# Substitutions in an antibody Fv against OmpK

The target is the outer membrane protein OmpK from Gammaproteobacteria.

Target sequence: QKVGLGSDINVPWFGKVGLNLYGTYDSNKKDWNGFQISTNWFKPFYFFENGSFISYQGYIDYQFGMEDEYSQASNGGAMFNGIYWHSDRFAVGYGLKGYKDIYGIKDTNSFKSTGFGHYLAVTYKF

Starting Fv, with each chain numbered sequentially: VH: EVQLLESGGGLVQPGGSLRLSCAASGFTFSDYDLSWVRQAPGKGLEWVSSINADTGVTYYADSVKGRFTISRDNSKNTLYLQMNSLRAEDTAVYYCARLASFYDYPARGEPVWGQGTTVTVSS VL: QAVLTQPASLSASPGASASLTCTLRSGFDVEFYFIYWYQQKPGSPPQYLLRYLPNGNKQQGSGVPSRFSGSKDASANAGILLISGLQSEDEADYYCMIQDFHSAVFGGGTKLTVL

Co-folded model of the target and the binder:
Amino acid sequence: QKVGLGSDINVPWFGKVGLNLYGTYDSNKKDWNGFQISTNWFKPFYFFENGSFISYQGYIDYQFGMEDEYSQASNGGAMFNGIYWHSDRFAVGYGLKGYKDIYGIKDTNSFKSTGFGHYLAVTYKF
Amino acid sequence: EVQLLESGGGLVQPGGSLRLSCAASGFTFSDYDLSWVRQAPGKGLEWVSSINADTGVTYYADSVKGRFTISRDNSKNTLYLQMNSLRAEDTAVYYCARLASFYDYPARGEPVWGQGTTVTVSS
Amino acid sequence: QAVLTQPASLSASPGASASLTCTLRSGFDVEFYFIYWYQQKPGSPPQYLLRYLPNGNKQQGSGVPSRFSGSKDASANAGILLISGLQSEDEADYYCMIQDFHSAVFGGGTKLTVL
């Protein structure tokens, strides 16, 4: 249901950074339910002899156009910076994430839509 | 076994349009980035377009931006390339390919190529 | 933008070795890329041979003879495909490739002739 267009931009002294525009299409309503501008990066900077490697990767997202009649905010955003170790079957990452009004929601007692935290991630590749 | 099979090639006049299809089997289609690569007669391989498995974001070579559109239908295990405003220099064999993902160390990531389908753009 | 340069042709005798180079444009460091190698015979699609990891490690394609091997020459900013014990069926076009973020970059190809 996501549809997007991307481009890669060379950043001097760093490398390539992706710039993307995504839309979420609700096929039941045949209408768009939110858009996101995303900047992302993925920079391997160390390789082990077995081919596993360490990367610096992250993103900055800005969300807008949430048209759900129950949305408490029309925009929001998130950012992430992390270090990942990649192997054949999985990647292990640690990073810092910040977000504000994520999913078009304000903070509640049971859900924080604005915050900052440390994240450990494990991704298994089937 | 992993297979990619292209179809939809043909002869078309400059300015025309053509839609290529690539039927995939033997792997979990929705997990892999997919690409189109072309080869003009007597020339080398040229990457045309890729589509990301996770986000659906599309990427294009400068030579085809604005004219070609890559898409996928995970329910049909099929990759597409819509080619509009065709030019003589688009004449080539078009390959569907499962290449490498830059994001991930490939778990079983041998590149796989289809047989190719020929597009000829001529008056 | 990344560019890979290969010599257009190379000749070698049966039983000898051939060293095919794939040079990455200045400003990009070959040590940070997997280099993929493909063989293509007339009328056929490319066939994956091997990929060469940073720091010299490699992953051979299924069914590819061990006489195909890869390396990197960091001082020349190049990947190298070595084919030892050349046989007549090794006569083909050879392409290198890197994945440059969301796009792939191919070299121009080398036509190997076995005399």

All structures and binding effects described here are computed predictions that await experimental confirmation.

## Design 1

The first design combines heavy Thr58Ala + light Pro54Arg. In CDR-H2, the threonine pairs its backbone with target Gly4 and Gly6, and its hydroxyl also bonds to Gly4. In CDR-L2, the proline rests against target Phe47. With these substitutions, the modelled complex seems more tightly bound, and it becomes the baseline.

Alanine keeps the backbone pairing, so the hydroxyl appears dispensable. Arginine reaches both Phe47 and Gly51 of the target, while light Asn57 moves its hydrogen bond from target Asn50 to Gly51. The broader contact may help, but neither substitution can be credited alone.

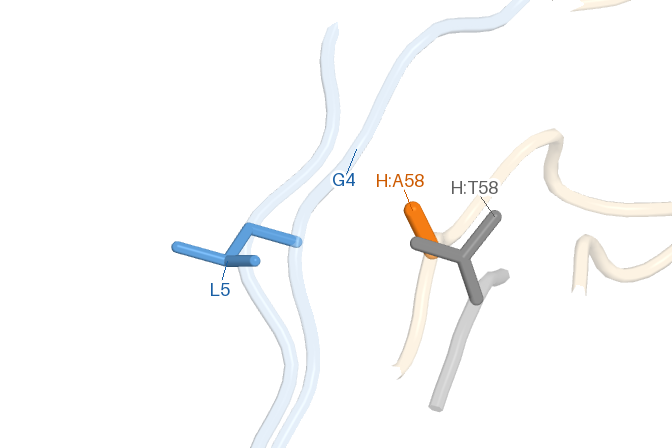
Heavy Thr58Ala, with the old side chain gray, the new one orange, and target Gly4 and Leu5 blue. These views use one predicted model apiece and draw its polar contacts as dashes; a bond that most other predictions lack is treated as absent in the text.

## Design 2

Next comes heavy Tyr105Ile + light His102Ser. The CDR-H3 tyrosine contacts target Phe42, Pro44, Phe53 and Lys125, while the CDR-L3 histidine hydrogen-bonds to target Asp8. Of the baseline and this variant, the better predicted binder is the baseline, by far.

The variant cannot be placed reliably on the target. Losing an aromatic surface, a polar partner for Asp8, or both could be responsible.

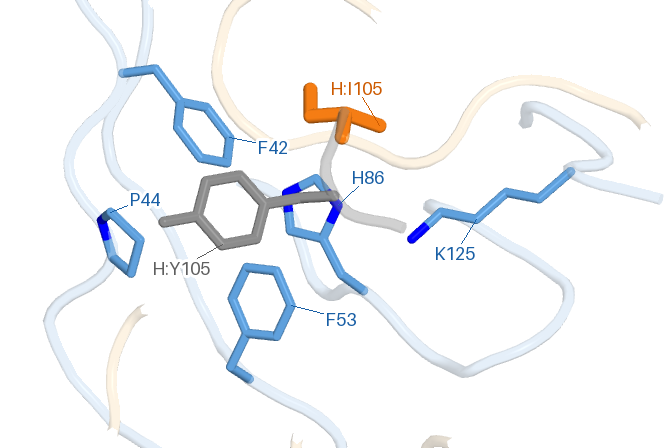
Heavy Tyr105Ile with target Phe42, Pro44, Phe53, His86 and Lys125.

## Design 3

Heavy Ala100Asp alters a CDR-H3 residue that has no consistent target contact. The substitution is expected to improve binding and is carried forward.

Aspartate makes no lasting contact either. Nearby, heavy Tyr105 trades its hydrogen bond with target Lys125 for one with His86, and light Leu53 replaces it against target Phe53. An indirect effect on loop shape is plausible, though unproven.

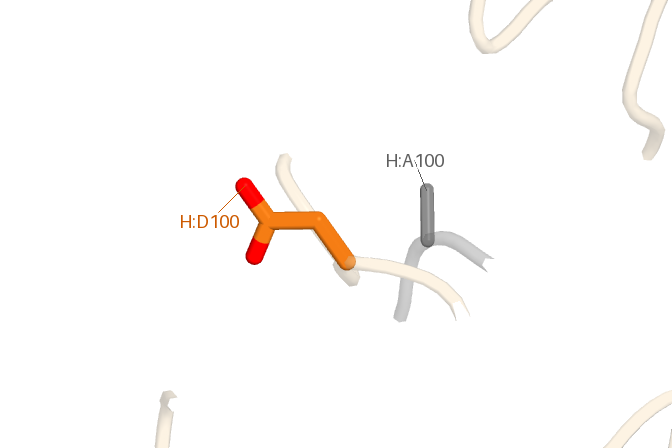
Heavy Ala100Asp, with no target residue close enough to draw.

## Design 4

Light Phe32Tyr adds a hydroxyl to a CDR-L1 ring lying against target Phe47. It makes predicted binding little different, and the baseline stands.

Tyrosine keeps the same contact, and its hydroxyl apparently finds no useful partner.

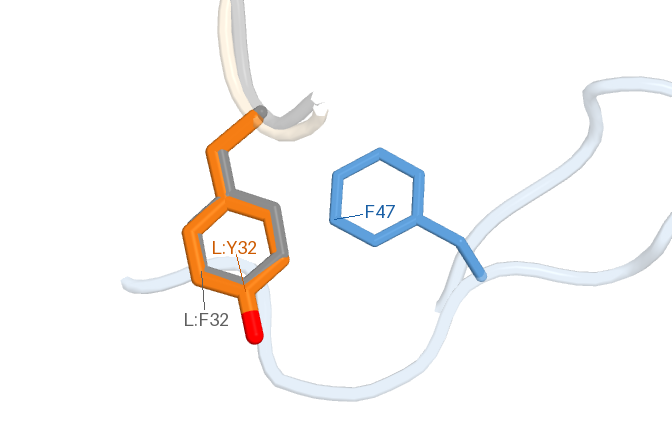
Light Phe32Tyr beside target Phe47.

## Design 5

This design pairs heavy Phe102Tyr + light Asn57Gln. The CDR-H3 phenylalanine meets target Phe42 and Phe53, and the CDR-L2 asparagine bonds to the backbone of target Gly51. With this pair, the modelled complex seems much more loosely bound, so neither is kept.

Glutamine preserves the Gly51 bond, but the new tyrosine retains only Phe42. Heavy Tyr105 moves onto target Phe53 and loses its bond to His86. A hydroxyl may suit this aromatic patch poorly, although the longer glutamine could also contribute.

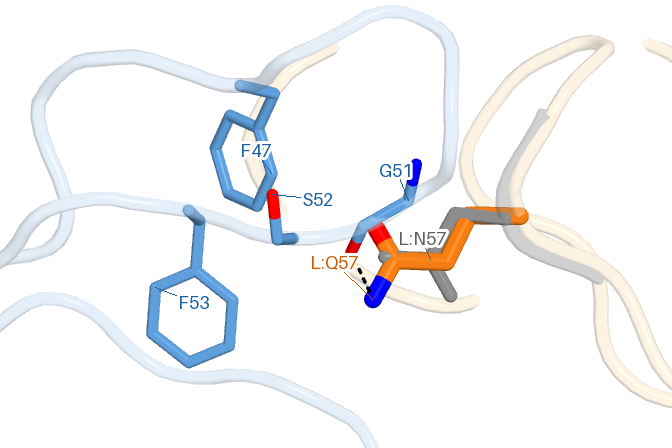
Light Asn57Gln near target Phe47, Gly51, Ser52 and Phe53, with the old binder laid onto the new pose.

## Design 6

Light Phe32Glu replaces the ring beside target Phe47 with an acidic side chain. Of the baseline and this variant, the better predicted binder is the variant, which becomes the new baseline.

Glutamate still lies against Phe47, so this contact does not require a ring. Target Lys43 is nearby and may favor a negative charge that neither phenylalanine nor tyrosine supplies, although no salt bridge appears in this model.

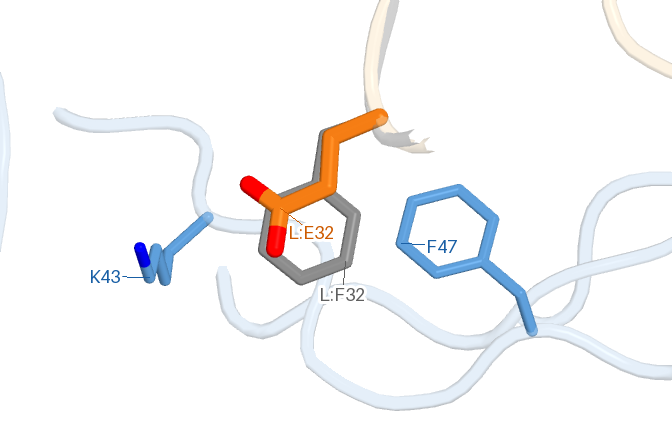
Light Phe32Glu with target Lys43 and Phe47.

## Design 7

Heavy Val57Gln + light Phe101Tyr changes two residues that lie on the target's strands. The CDR-H2 valine touches target Gly4, Leu5, Asn20 and Tyr22. The CDR-L3 phenylalanine covers target Asp8, Lys16, Val17, Gly18, Asn40 and Trp41. The pair is expected to weaken binding greatly and is set aside.

No dependable binding geometry emerges. Strand glycines leave room for close nonpolar packing, which larger, more polar side chains may disturb at either site.

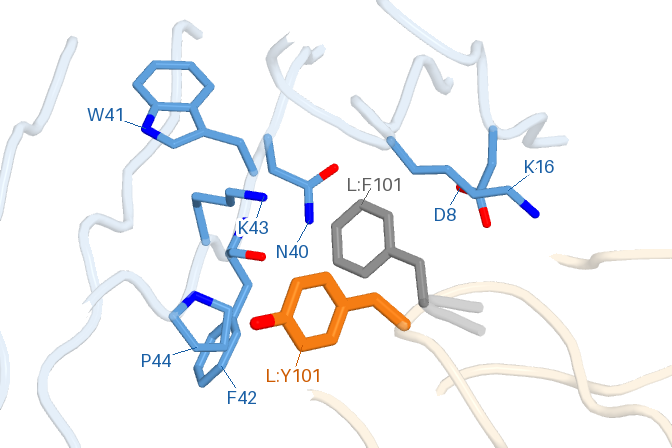
Light Phe101Tyr laid onto the earlier pose, near target Asp8, Lys16, Asn40 and Trp41.

## Design 8

Light His102Ala removes the imidazole that rests against target Asp8 and hydrogen-bonds to it. This makes predicted binding far weaker, and histidine stays.

The model gives no trustworthy placement for the variant. Because this substitution stands alone, it points to the histidine side chain as an anchor, probably through Asp8.

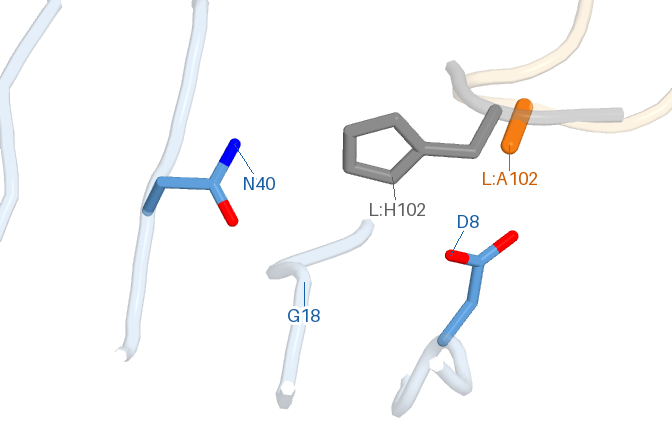
Light His102Ala with target Asp8, Gly18 and Asn40.

## Design 9

Heavy Val57Thr swaps a methyl for a hydroxyl amid target Gly4, Leu5, Asn20 and Tyr22. With threonine, the modelled complex seems more loosely bound, and the baseline keeps valine.

The Tyr22 contact disappears, and a new salt bridge between light Glu32 and target Lys43 does not compensate. Since valine and threonine are similar in shape, the site probably prefers a nonpolar surface.

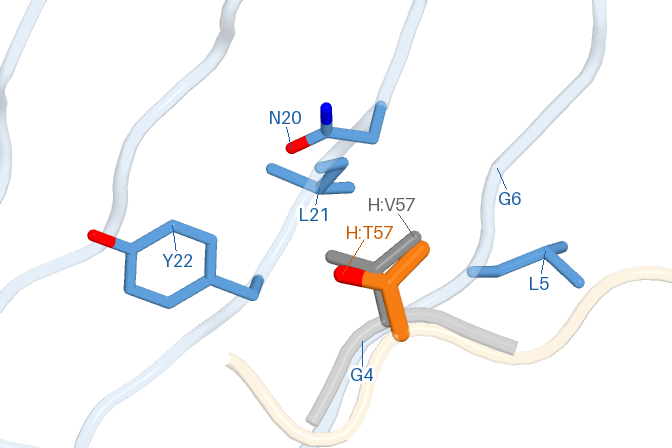
Heavy Val57Thr among target Gly4, Leu5, Asn20 and Tyr22.

## Design 10

Light His102Tyr puts a larger ring in place of the histidine bonded to target Asp8. Of the two designs, the baseline is predicted to be much the better binder and is retained.

Tyrosine keeps the backbone hydrogen bond and packing with Asp8 and gains a bond to target Asn40, while light Glu32 pairs with target Lys43. The side-chain bond to Asp8 is lost, however. Together with the alanine result, this suggests that the specific bond matters more than filling the space.

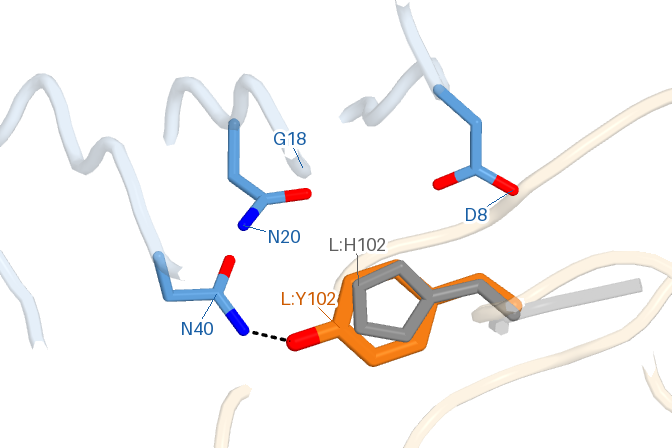
Light His102Tyr with target Asp8, Gly18, Asn20 and Asn40.

## Design 11

In light Lys58His + light Phe101Trp, the original CDR-L2 lysine only grazes target Asp88, whereas the phenylalanine sits closely over the strand around target Gly18. The combination is expected to weaken binding sharply and is not adopted.

The variant's position on the target is uncertain. An indole too large for the phenylalanine's site is a reasonable explanation, but an effect of replacing the lysine cannot be excluded.

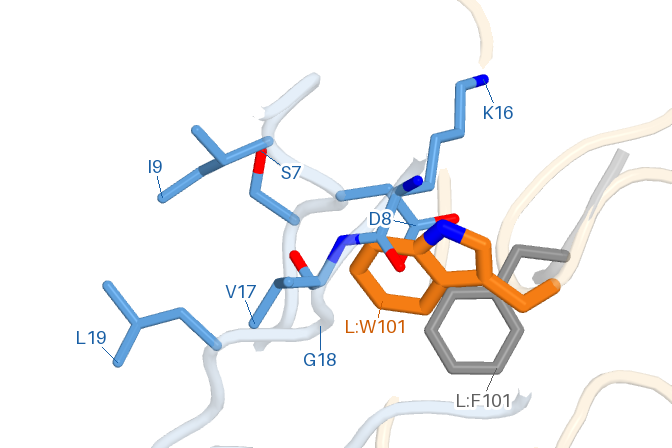
Light Phe101Trp laid onto the earlier pose, near target Asp8, Lys16, Val17 and Gly18.

## Design 12

Heavy Ala58Tyr + light Gly56Leu enlarges two small residues. The alanine pairs its backbone with target Gly4 and Gly6, and the CDR-L2 glycine brushes target Asn50, Gly51 and Asp88. The substitutions make computed binding much weaker, and both are dropped.

Leucine reaches target Glu49 and Asn50, but heavy Gly56 and Tyr58 lack their backbone bonds to target Gly4. Heavy Val57 also leaves Gly4, and heavy Thr55 leaves target Tyr22. Despite some new contacts elsewhere, CDR-H2 seems partly peeled from the strand, possibly by the bulky tyrosine.

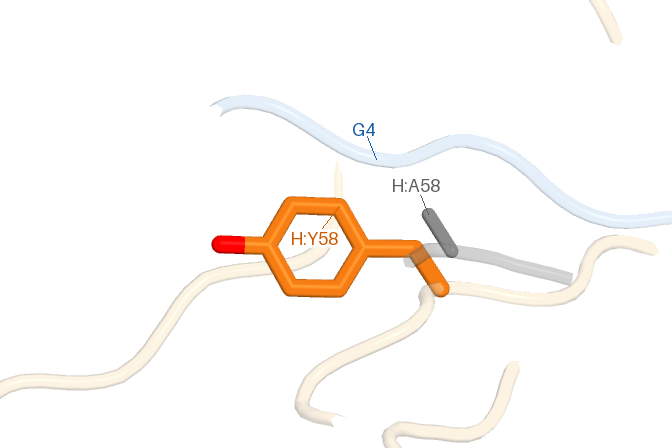
Heavy Ala58Tyr beside target Gly4.

## Design 13

Heavy Ala58Thr + light Arg54Pro restores the starting residues where alanine pairs with target Gly4 and Gly6 and arginine touches target Phe47 and Gly51. With this reversal, the modelled complex seems far more loosely bound, and the baseline holds.

Threonine regains its extra bond to Gly4, but proline does not reach Gly51, and light Asn57 loses its hydrogen bond there and its contact with target Asp88. This agrees with Design 1, again without separating the two positions.

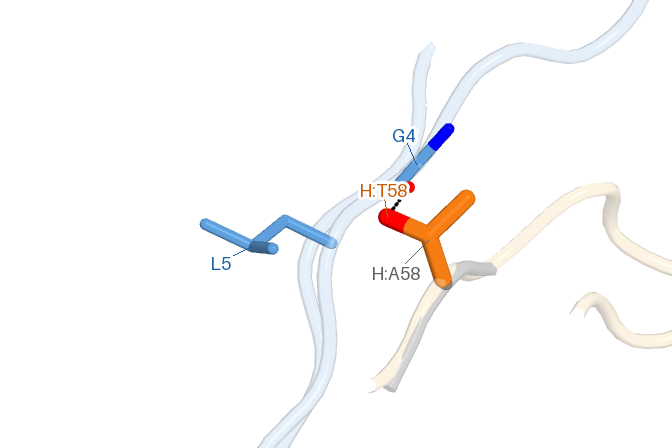
Heavy Ala58Thr with target Gly4 and Leu5.

## Design 14

Heavy Gly56Asn adds a side chain to a CDR-H2 residue whose backbone bonds to target Gly4. Neither the baseline nor the variant is clearly the better predicted binder, so glycine remains.

Asparagine preserves the pairing and adds a bond to the backbone of target Lys2. That bond may merely repay the cost of displacing water and ordering the side chain.

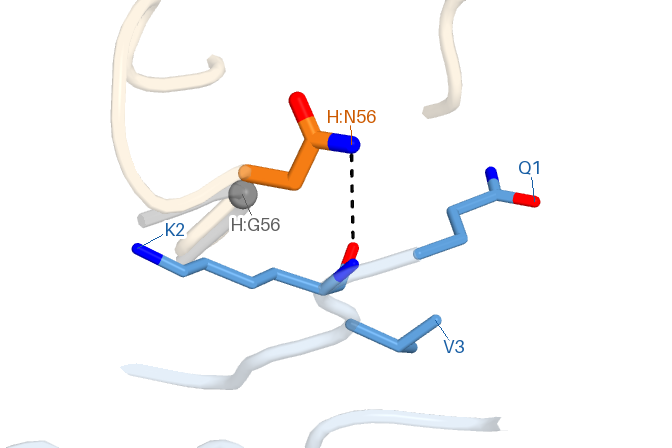
Heavy Gly56Asn with target Gln1, Lys2 and Val3.

## Design 15

Heavy Val57Thr + light His102Tyr alters both the valine against target Tyr22 and the histidine bonded to target Asp8. Together they are expected to weaken binding severely, and the baseline is unchanged.

No reliable arrangement is found. Each substitution is unfavorable alone, and nothing suggests that either rescues the other.

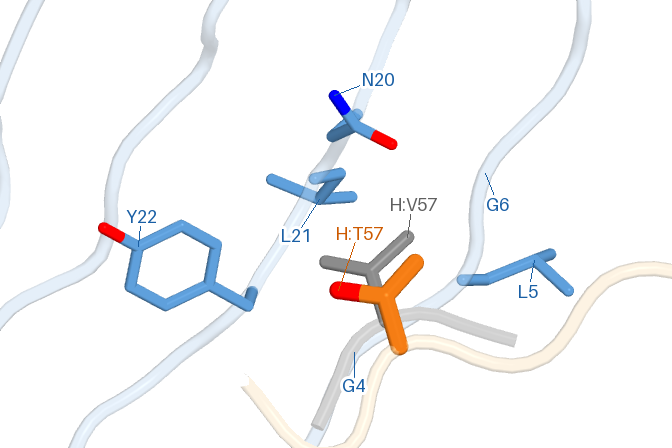
Heavy Val57Thr near target Gly4, Leu5, Asn20 and Tyr22.

## What the predictions favor

The best overall is Design 6, carrying heavy Thr58Ala + heavy Ala100Asp + light Phe32Glu + light Pro54Arg. It is predicted to bind far better than the starting Fv, with moderate confidence in the modelled interface.

Final sequence: VH: EVQLLESGGGLVQPGGSLRLSCAASGFTFSDYDLSWVRQAPGKGLEWVSSINADTGVAYYADSVKGRFTISRDNSKNTLYLQMNSLRAEDTAVYYCARLDSFYDYPARGEPVWGQGTTVTVSS VL: QAVLTQPASLSASPGASASLTCTLRSGFDVEEYFIYWYQQKPGSPPQYLLRYLRNGNKQQGSGVPSRFSGSKDASANAGILLISGLQSEDEADYYCMIQDFHSAVFGGGTKLTVL

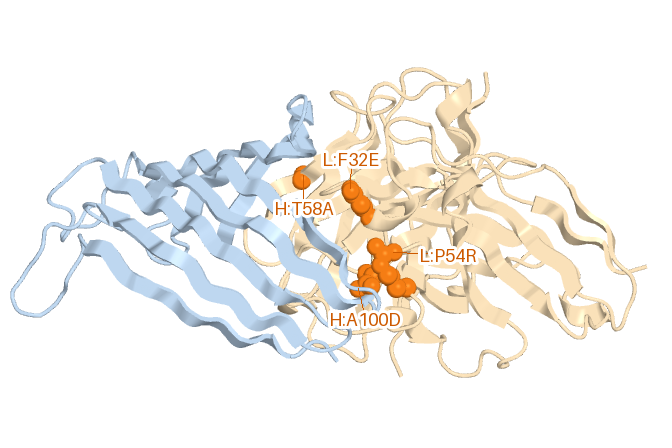
The final complex, with the target pale blue, the binder pale orange, and side chains that differ from the start as orange spheres.

The predictions favor a CDR-H2 backbone paired with target Gly4 and Gly6, with nonpolar valine at heavy position 57 and, less certainly, a small residue at 58. In CDR-L3, the clearest preference is light His102 against target Asp8. Beside it, light Phe101 covers the strand surface and light Asp100 forms a salt bridge with target Lys16.

Heavy Phe102, heavy Tyr103, light Leu53 and light Arg54 pack against the target's aromatic patch of Phe42, Phe47 and Phe53, though arginine is supported only jointly with heavy Ala58. Acidic residues are favored at light 32 and heavy 100, for reasons the direct contacts do not settle.

The predictions argue against replacing light His102 or making heavy Val57 polar. Paired substitutions also urge caution about enlarging heavy Ala58 or light Phe101, and about replacing heavy Phe102 or Tyr105. An added hydrogen bond or salt bridge should not be expected to make up for disturbing these contacts.